User: What is the target, and where does the binder sit on it?

Expert: It is an ACT domain-containing protein from Candidatus Micrarchaeota, possibly just one domain of it. The site spans an exposed strand edge, the helix beside it and a patch on neighboring strands. All structures and binding effects here are computed estimates that experiments would have to confirm.

User: The target sequence is: MKEITIFAKDRVGLLADITEMMGRNGINIEFLSGEAVAGIAVLHMTFSNELAAVSLLEREGFTVISSEIMVLRIPNKPGEVGRISRTLSKEGINIQNIYFMGEKAKHGFFAVKVDRHDDAKEILKKYISKRNIAGVG

The starting minibinder, 69 residues long, is: QRRPRITYKAFFDDDDDDDDGDGELSLSATAEDDDGVTTMRRRIKGVPPKKVNAILKSFIEEFDALVAQ

A model of the two together, with the target as the first chain:
């Protein structure tokens, strides 16, 4: 699935304005992890319609990067993330970024970016979240 | 005046247990400066997908107002 990263000069109301703009255009936000430090905002988001979101953001003058990610649904058991990391390392796949999205039903949801997306996706097939499949629609 | 370091998170999970595509919306926001940390969290069940943006916007505005005072 695609993650959209937005870079902008931080200001009061920036994220609220983006959120409202998306809603007015029928684009639902599914995930947000955003940080504003020293006048710079970096917003990681996924949307119900990624192509429409990118088009709208670019039209409004935002700087955006689109990246391929996979969302993993991982049991909340000690060492399970470490096991997944070792599995990828054994296959020569580099984890470029991983961050926690949320937790539900004794599972953690993780957004993962790797250098060999399709290979990792096949290896981690049993952990792939339904959100990966639904994020197209 | 220095603007604090602000973090926002939102996660909408469309649970198969609830029909009609409604889901659980998890929200958090944190503001950190030299004087301390302010945190606000919400978890809302039964949220229709088309209501997520409005709820998120309201949460952001409430937190921004809290931090501004």
């Amino acid at each position: 699935m695609k993650e959209i990263t937005i870079f902008a000069k931080d200001r009061v109301g920036l994220l609220a304005d983006i959120t409202e703009m998306m809603g007015r255009n029928g684009i639902n936000i599914e995930f947000l992890s955003g940080e504003a430090v020293a006048g710079i905002a970096v917003l990681h988001m996924t949307f119900s319609n990624e192509l429409a979101a990118v088009s709208l953001l670019e039209r409004e003058g935002f700087t955006v990067i689109s990246s391929e990610i996979m969302v993993l649904r991982i049991p909340n058991k000690p060492g399970e993330v470490g096991r997944i990391s070792r599995t990828l390392s054994k296959e020569g796949i580099n984890i470029q970024n991983i961050y926690f999205m949320g937790e539900k039903a004794k599972h953690g949801f993780f957004a993962v970016k790797v250098d060999r997306h399709d290979d990792a996706k096949e290896i981690l097939k049993k952990y792939i979240s339904k959100r990966n499949i639904a994020g197209v629609g | 005046q220095r603007r604090p370091r602000i973090t926002y998170k939102a996660f909408f999970d469309d649970d198969d247990d609830d029909d009609d595509g409604d889901g659980e919306l998890s929200l958090s926001a944190t503001a950190e400066d030299d004087d301390g940390v302010t945190t606000m969290r919400r978890r809302i069940k039964g949220v229709p997908p088309k209501k997520v943006n409005a709820i998120l916007k309201s949460f952001i505005e409430e937190f921004d107002a809290l931090v501004a005072q």

How do they fit together?

Expert: The binder's first strand pairs with the target's, backbone to backbone: binder I6, Y8, A10 and F12 hydrogen bond to target A36, G34, L32 and E30, respectively. The binder's helix lies against the target's helix around A16 and T19. Each trial is compared with the template, the best design so far.

User: How does the first trial, F12H+K50F+N53Y, fare?

Expert: It ranks far worse, with no reliable pose. In the template, F12 rests against target E30, K50 grazes target N28, and N53 hydrogen bonds to the backbone of target T19, I27 and I29. Tyrosine may be too bulky to replace that asparagine, but the three edits cannot be separated.

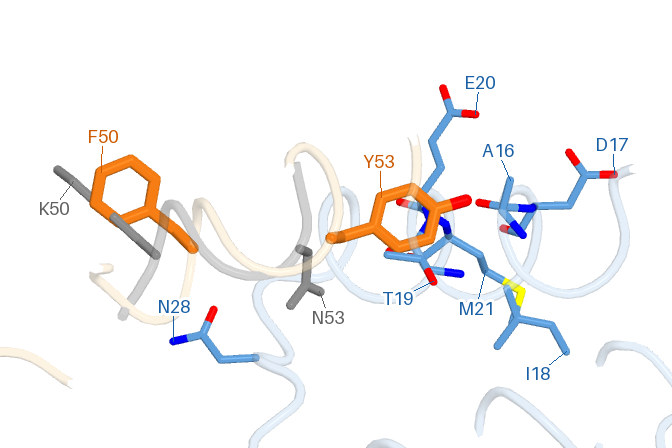
N53Y and K50F laid onto the template's pose, with old side chains gray, new ones orange and target residues, including T19, E20 and N28, blue. The close-ups each come from a single predicted structure, whose polar contacts are dashed; the description keeps to bonds found in a majority of the models.

User: What about K57A, in the binder's helix?

Expert: It comes out behind in the prediction. Lysine lies across target A16, T19 and E20, whereas alanine keeps T19 and E20 but misses A16. The long hydrocarbon stem of lysine probably helps cover the target helix.

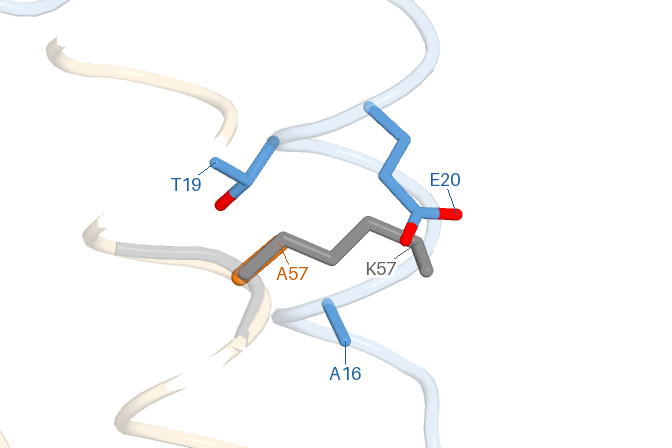
K57A beside target A16, T19 and E20.

User: And R5H+T7G+A10Q, along the first strand?

Expert: That set is predicted to be very harmful, and the binder's placement becomes uncertain. R5 had a salt bridge to target E35, T7 brushed target G34 and E35, and A10 sat against target L32. Glycine could loosen the strand, or glutamine could crowd L32, though neither is tested alone.

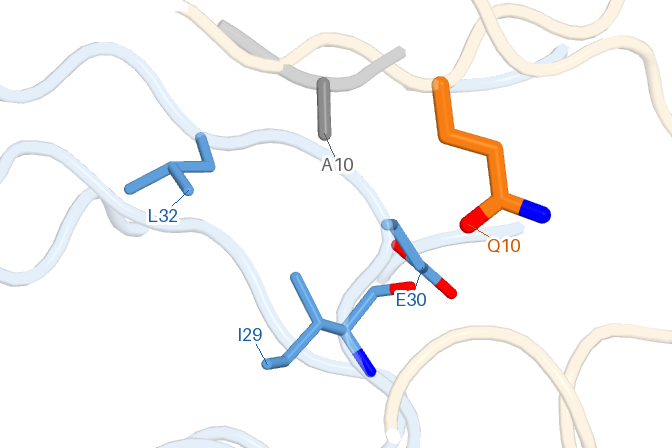
A10Q laid onto the template's pose, near target I29, E30 and L32.

User: What does R5L+F12L+E61K do?

Expert: It ranks far worse. Binder L5 still touches target V37 but cannot form the salt bridge to E35. Binder L12 hardly reaches target E30, and the backbone bonds at that position disappear. Binder K61 meets target A16 as glutamate did. The losses along the strand plausibly outweigh a new salt bridge between binder K57 and target E20.

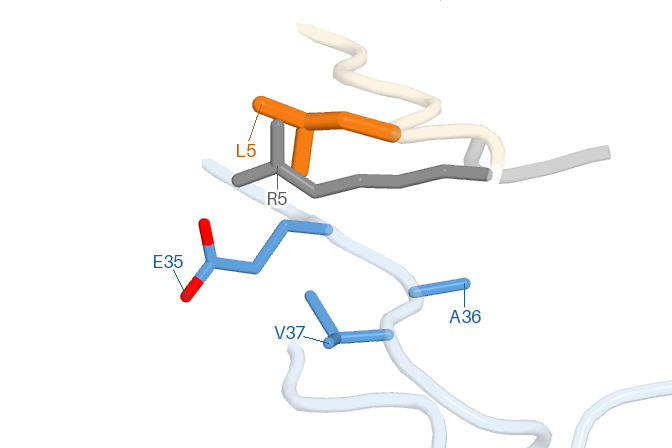
R5L beside target E35, A36 and V37.

User: What happens with F12E alone?

Expert: It falls far behind in the prediction, with no dependable pose. Phenylalanine lay against target E30 while its backbone paired with that residue. Glutamate removes the ring and would put one negative charge near another, so both lost packing and repulsion may contribute.

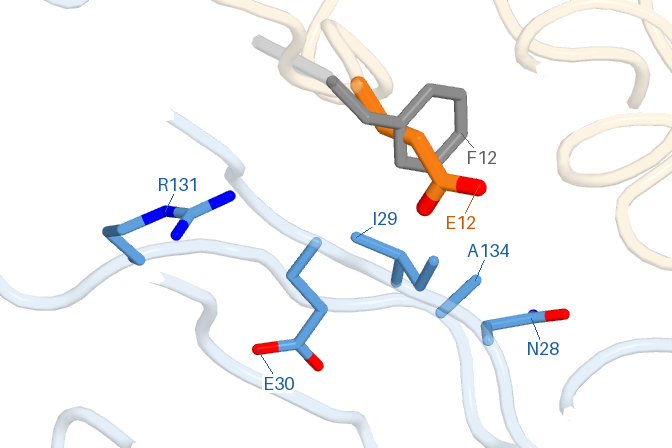
F12E near target I29, E30 and R131.

User: How about R5Y+V52K+N53W?

Expert: The combination ranks far worse. Binder Y5 trades the salt bridge with target E35 for a hydrogen bond, and K52 gains hydrogen bonds to target N28 and the I29 backbone. W53 reaches target M22 and F47 and still bonds to the I27 backbone, but loses asparagine's bonds to T19 and I29. Binder D14 also ends up near the like charge of target E30. Added contacts need not mean a better fit.

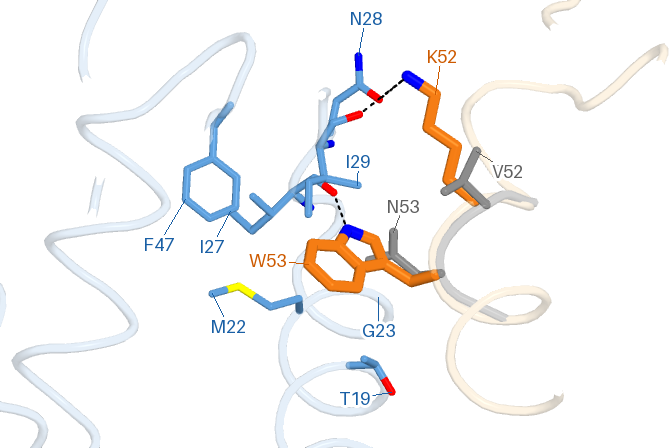
N53W and V52K among target T19, M22, I27, N28, I29 and F47.

User: And N53I?

Expert: This edit is predicted to be very harmful, leaving no trustworthy pose. Isoleucine is close to asparagine in size, but its side chain cannot hydrogen bond to the backbone of target T19, I27 or I29. That suggests this spot needs a compact polar group.

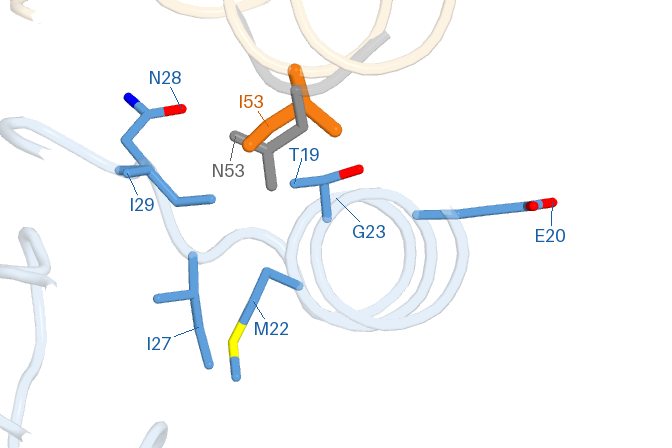
N53I near target T19, G23, I27 and I29.

User: Where does Y8F+F11Y+I60V land?

Expert: It comes out behind the template. Binder F8 keeps tyrosine's contacts with target L15 and G34, and V60 still touches target L15 and A16. Binder Y11 gains target F31 and a hydrogen bond to the M101 backbone, but leaves F109. Losing that aromatic partner may matter, although the edits are entangled.

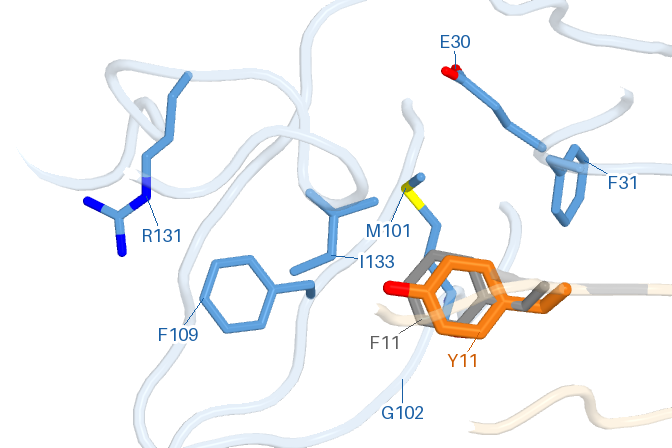
F11Y among target F31, M101, G102 and F109.

User: What about A10W+D13Y+N53M?

Expert: It ranks far worse, and no clear pose emerges. Tryptophan needs much more room than A10 did against target L32, tyrosine gives up D13's salt bridge to target K104, and methionine lacks N53's hydrogen bonding amide. The result agrees with N53I without singling out one edit.

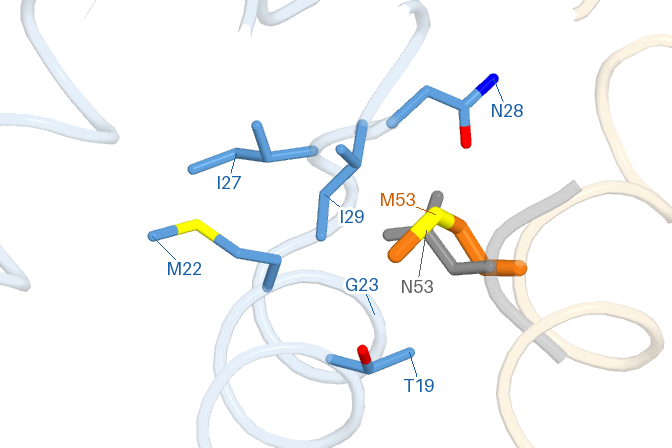
N53M near target T19, M22, G23 and I29.

User: And F12N+K57R+D64S?

Expert: The prediction puts it far behind, again without a settled pose. The edits remove the ring beside target E30, enlarge the charged group over the target helix and shorten a residue that only skimmed target G13. Given F12E, losing the phenylalanine is a reasonable suspect.

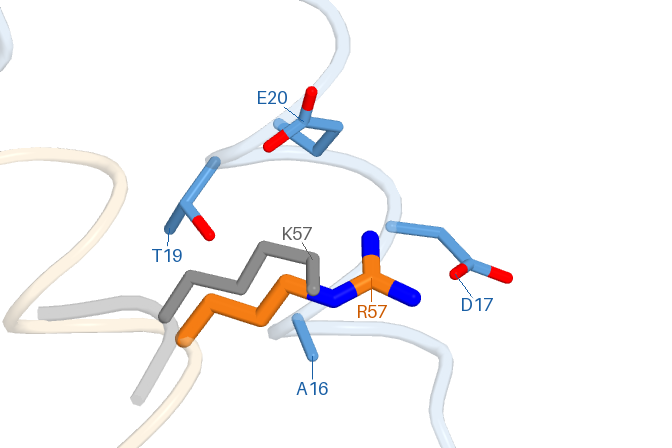
K57R near target A16, D17, T19 and E20.

User: What does E24Q do, in the binder's second strand?

Expert: It is predicted to be harmless but no help, so the starting design remains the template. Glutamate only grazed target K104, and glutamine makes no lasting target contact. This peripheral charge seems to contribute little.

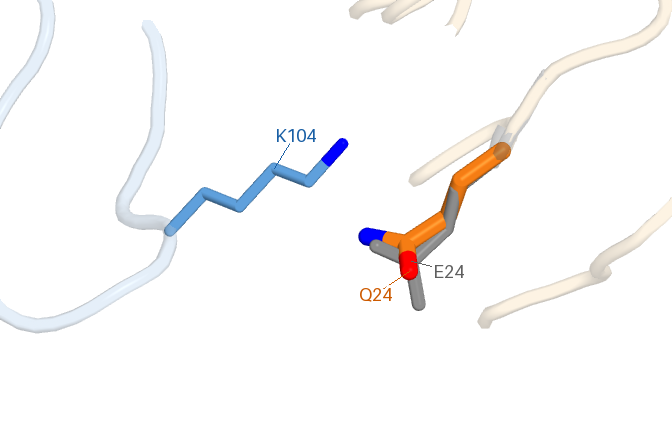
E24Q near target K104.

User: How does D13V fare?

Expert: It ranks better and becomes the template. Aspartate formed a salt bridge with target K104. Valine gives that up but nestles against target K104, F109 and N132, while the backbones of binder V13 and D14 hydrogen bond to K104. Valine suits strands, and the greasy surface of F109 and the lysine stem probably favors it over a charge.

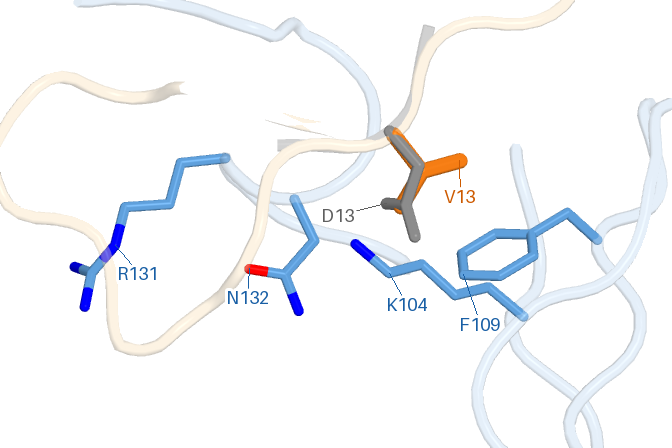
D13V among target K104, F109, R131 and N132.

User: What about D64E on this template?

Expert: It ranks about the same and is not kept. Aspartate scarcely touched target G13, while the longer glutamate reaches target V12 and hydrogen bonds to the G13 backbone. These contacts at the rim bring no evident benefit.

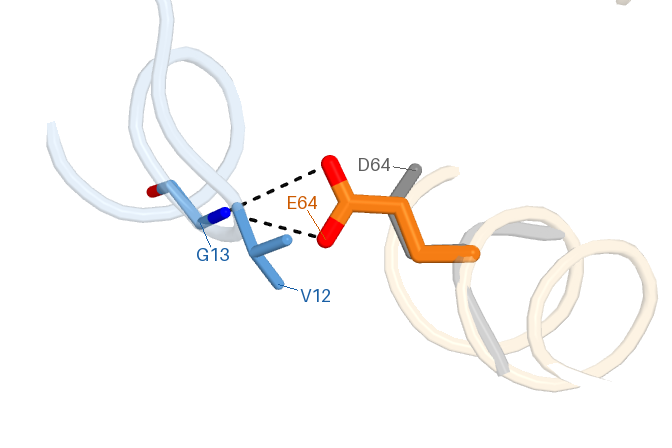
D64E beside target V12 and G13.

User: And K57H+E61D+D64E?

Expert: Together they are predicted to be harmful. Binder H57 touches target A16, T19 and E20 just as lysine did, while D61 and E64 remain marginal, near target A16 and G13 respectively. The contacts do not explain the drop. Since D64E alone was neutral, suspicion leans toward the other two edits.

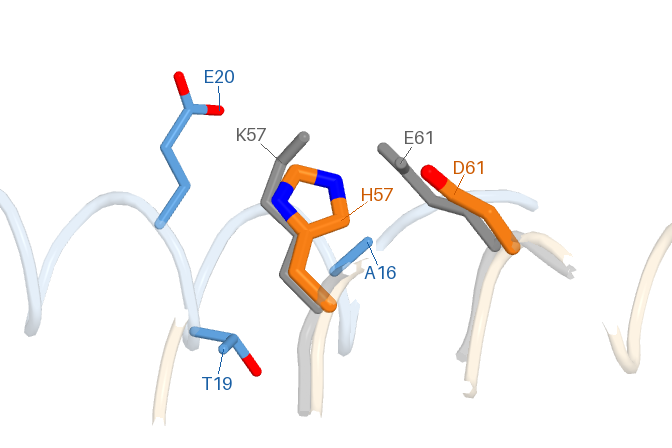
K57H and E61D near target A16, T19 and E20.

User: What does E61M do?

Expert: It comes out level with the template, which stays. Both glutamate and methionine merely brush target A16 here, so a hydrophobic side chain apparently finds little to bury.

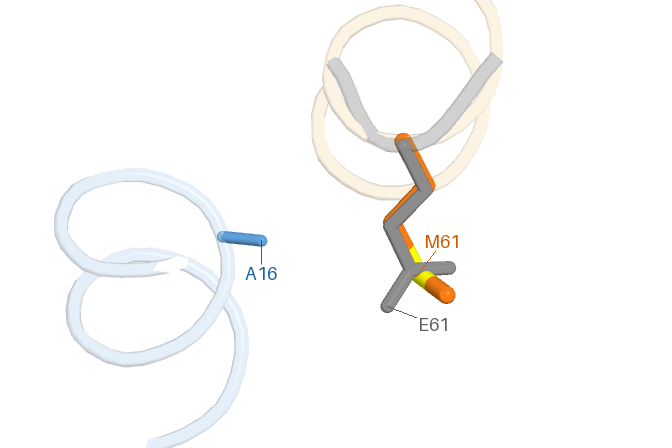
E61M near target A16.

User: How about L56D?

Expert: It ranks far worse, and the model cannot place the binder with confidence. Leucine fitted against target T19, I29 and L32, where the target's helix meets its strand. Aspartate would bring a shorter, charged side chain into this largely nonpolar patch, probably at a high cost in lost hydration.

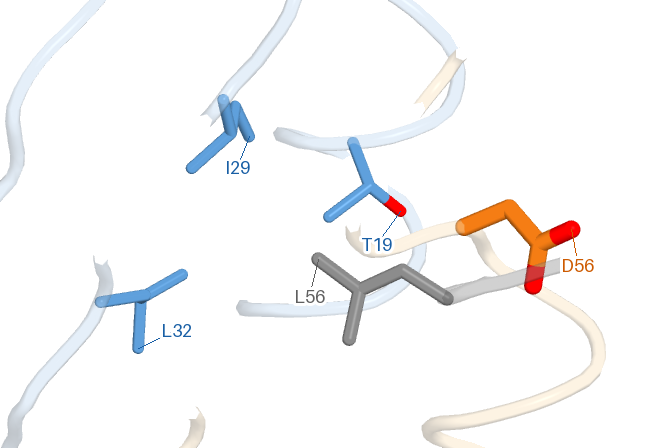
L56D near target T19, I29 and L32.

User: And R3P+I6T+K9H?

Expert: This set comes out ahead in the prediction and becomes the template, with D13V retained. Binder P3 gives up arginine's salt bridge to target D10 and rests on target V37 and A38. T6 preserves the backbone pairing with target A36. H9 leaves lysine's partner, target S33, to lie against F31 and hydrogen bond to the M101 backbone. Binder R5 and T7 also settle against target E35. A snugger strand may explain the gain, but no single edit can take the credit.

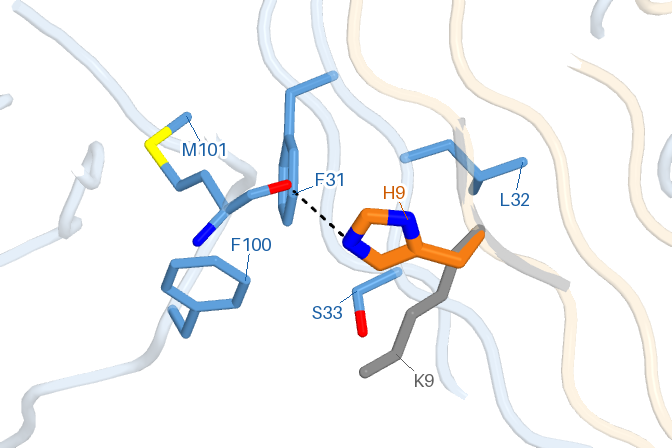
K9H among target F31, S33, F100 and M101.

User: What happens with F11Y by itself?

Expert: It is predicted to be very harmful. Phenylalanine sat among target F31, M101, G102 and F109. Tyrosine keeps M101 and G102 and picks up I133, but loses both aromatic partners, and binder F12 slips off target E30. The earlier trial containing F11Y also lost F109, suggesting that the hydroxyl shifts the ring out of its preferred seat.

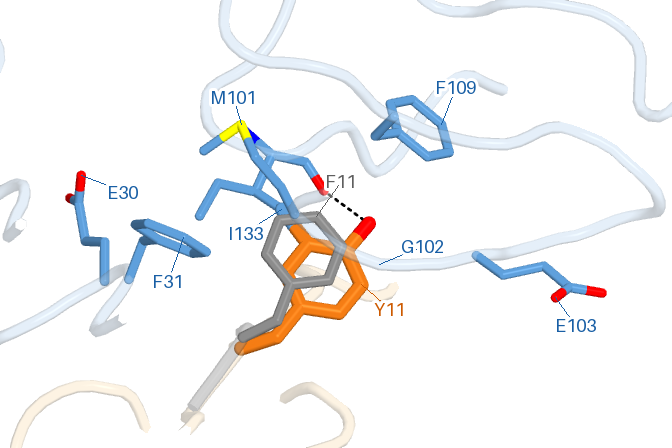
F11Y among target F31, M101, G102, F109 and I133.

User: And I60M?

Expert: It ranks worse. Methionine touches target L15 and A16 as isoleucine did, while target T19 gains packing from binder N53 and loses it from binder K57. These small shifts offer no clear explanation, though isoleucine's shape may fit more closely.

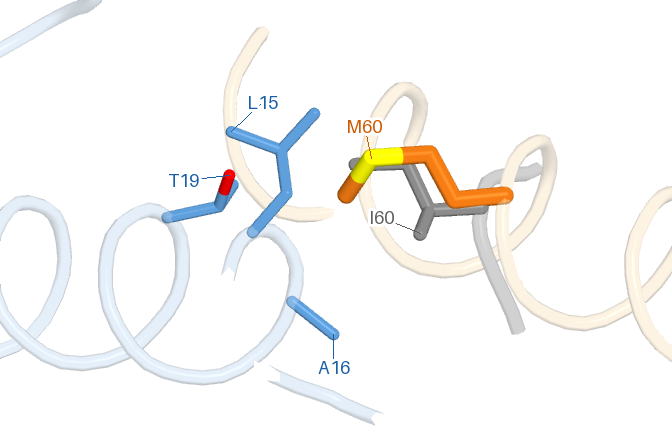
I60M beside target L15, A16 and T19.

User: Which design is best overall?

Expert: The one carrying R3P+I6T+K9H+D13V. It ranks far better than the start, and its interface is predicted with confidence.

Its sequence is: QRPPRTTYHAFFVDDDDDDDGDGELSLSATAEDDDGVTTMRRRIKGVPPKKVNAILKSFIEEFDALVAQ

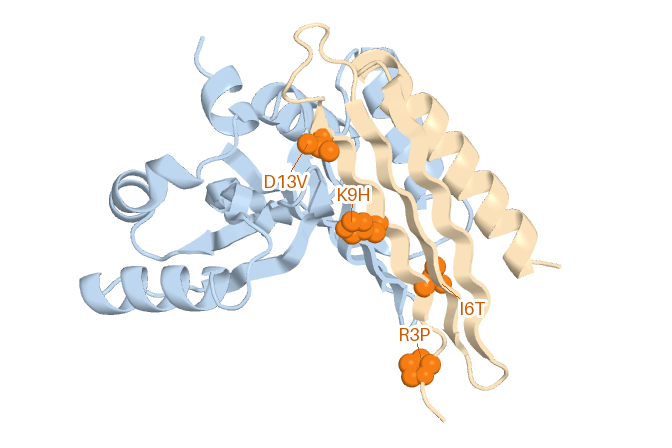
The final complex, with the target pale blue, the binder pale orange and the side chains that differ from the start as orange spheres.

User: So what does this target want from a binder?

Expert: The predictions favor a strand that pairs with the target's edge from E30 to A36. On it, they favor phenylalanine at binder position 11 against target F31 and F109, another at 12 beside target E30, and valine over aspartate at 13, next to target K104 and F109. Binder P3, T6 and H9 are supported only as a group. R5 and a small residue at 10 are reasonable to keep, though neither was changed alone.

On the binder's helix, the predictions favor N53 for hydrogen bonds to the target backbone, L56 for the nonpolar patch at target I29 and L32, the long K57 across the target helix, and I60 against target L15 and A16. Binder positions 24, 61 and 64 tolerate the single edits tried, without gain.

The changes to avoid, by these predictions, are tyrosine at binder position 11, loss of the phenylalanine at 12, a hydrophobic or bulky residue at 53, an acid at 56, alanine at 57 and methionine at 60.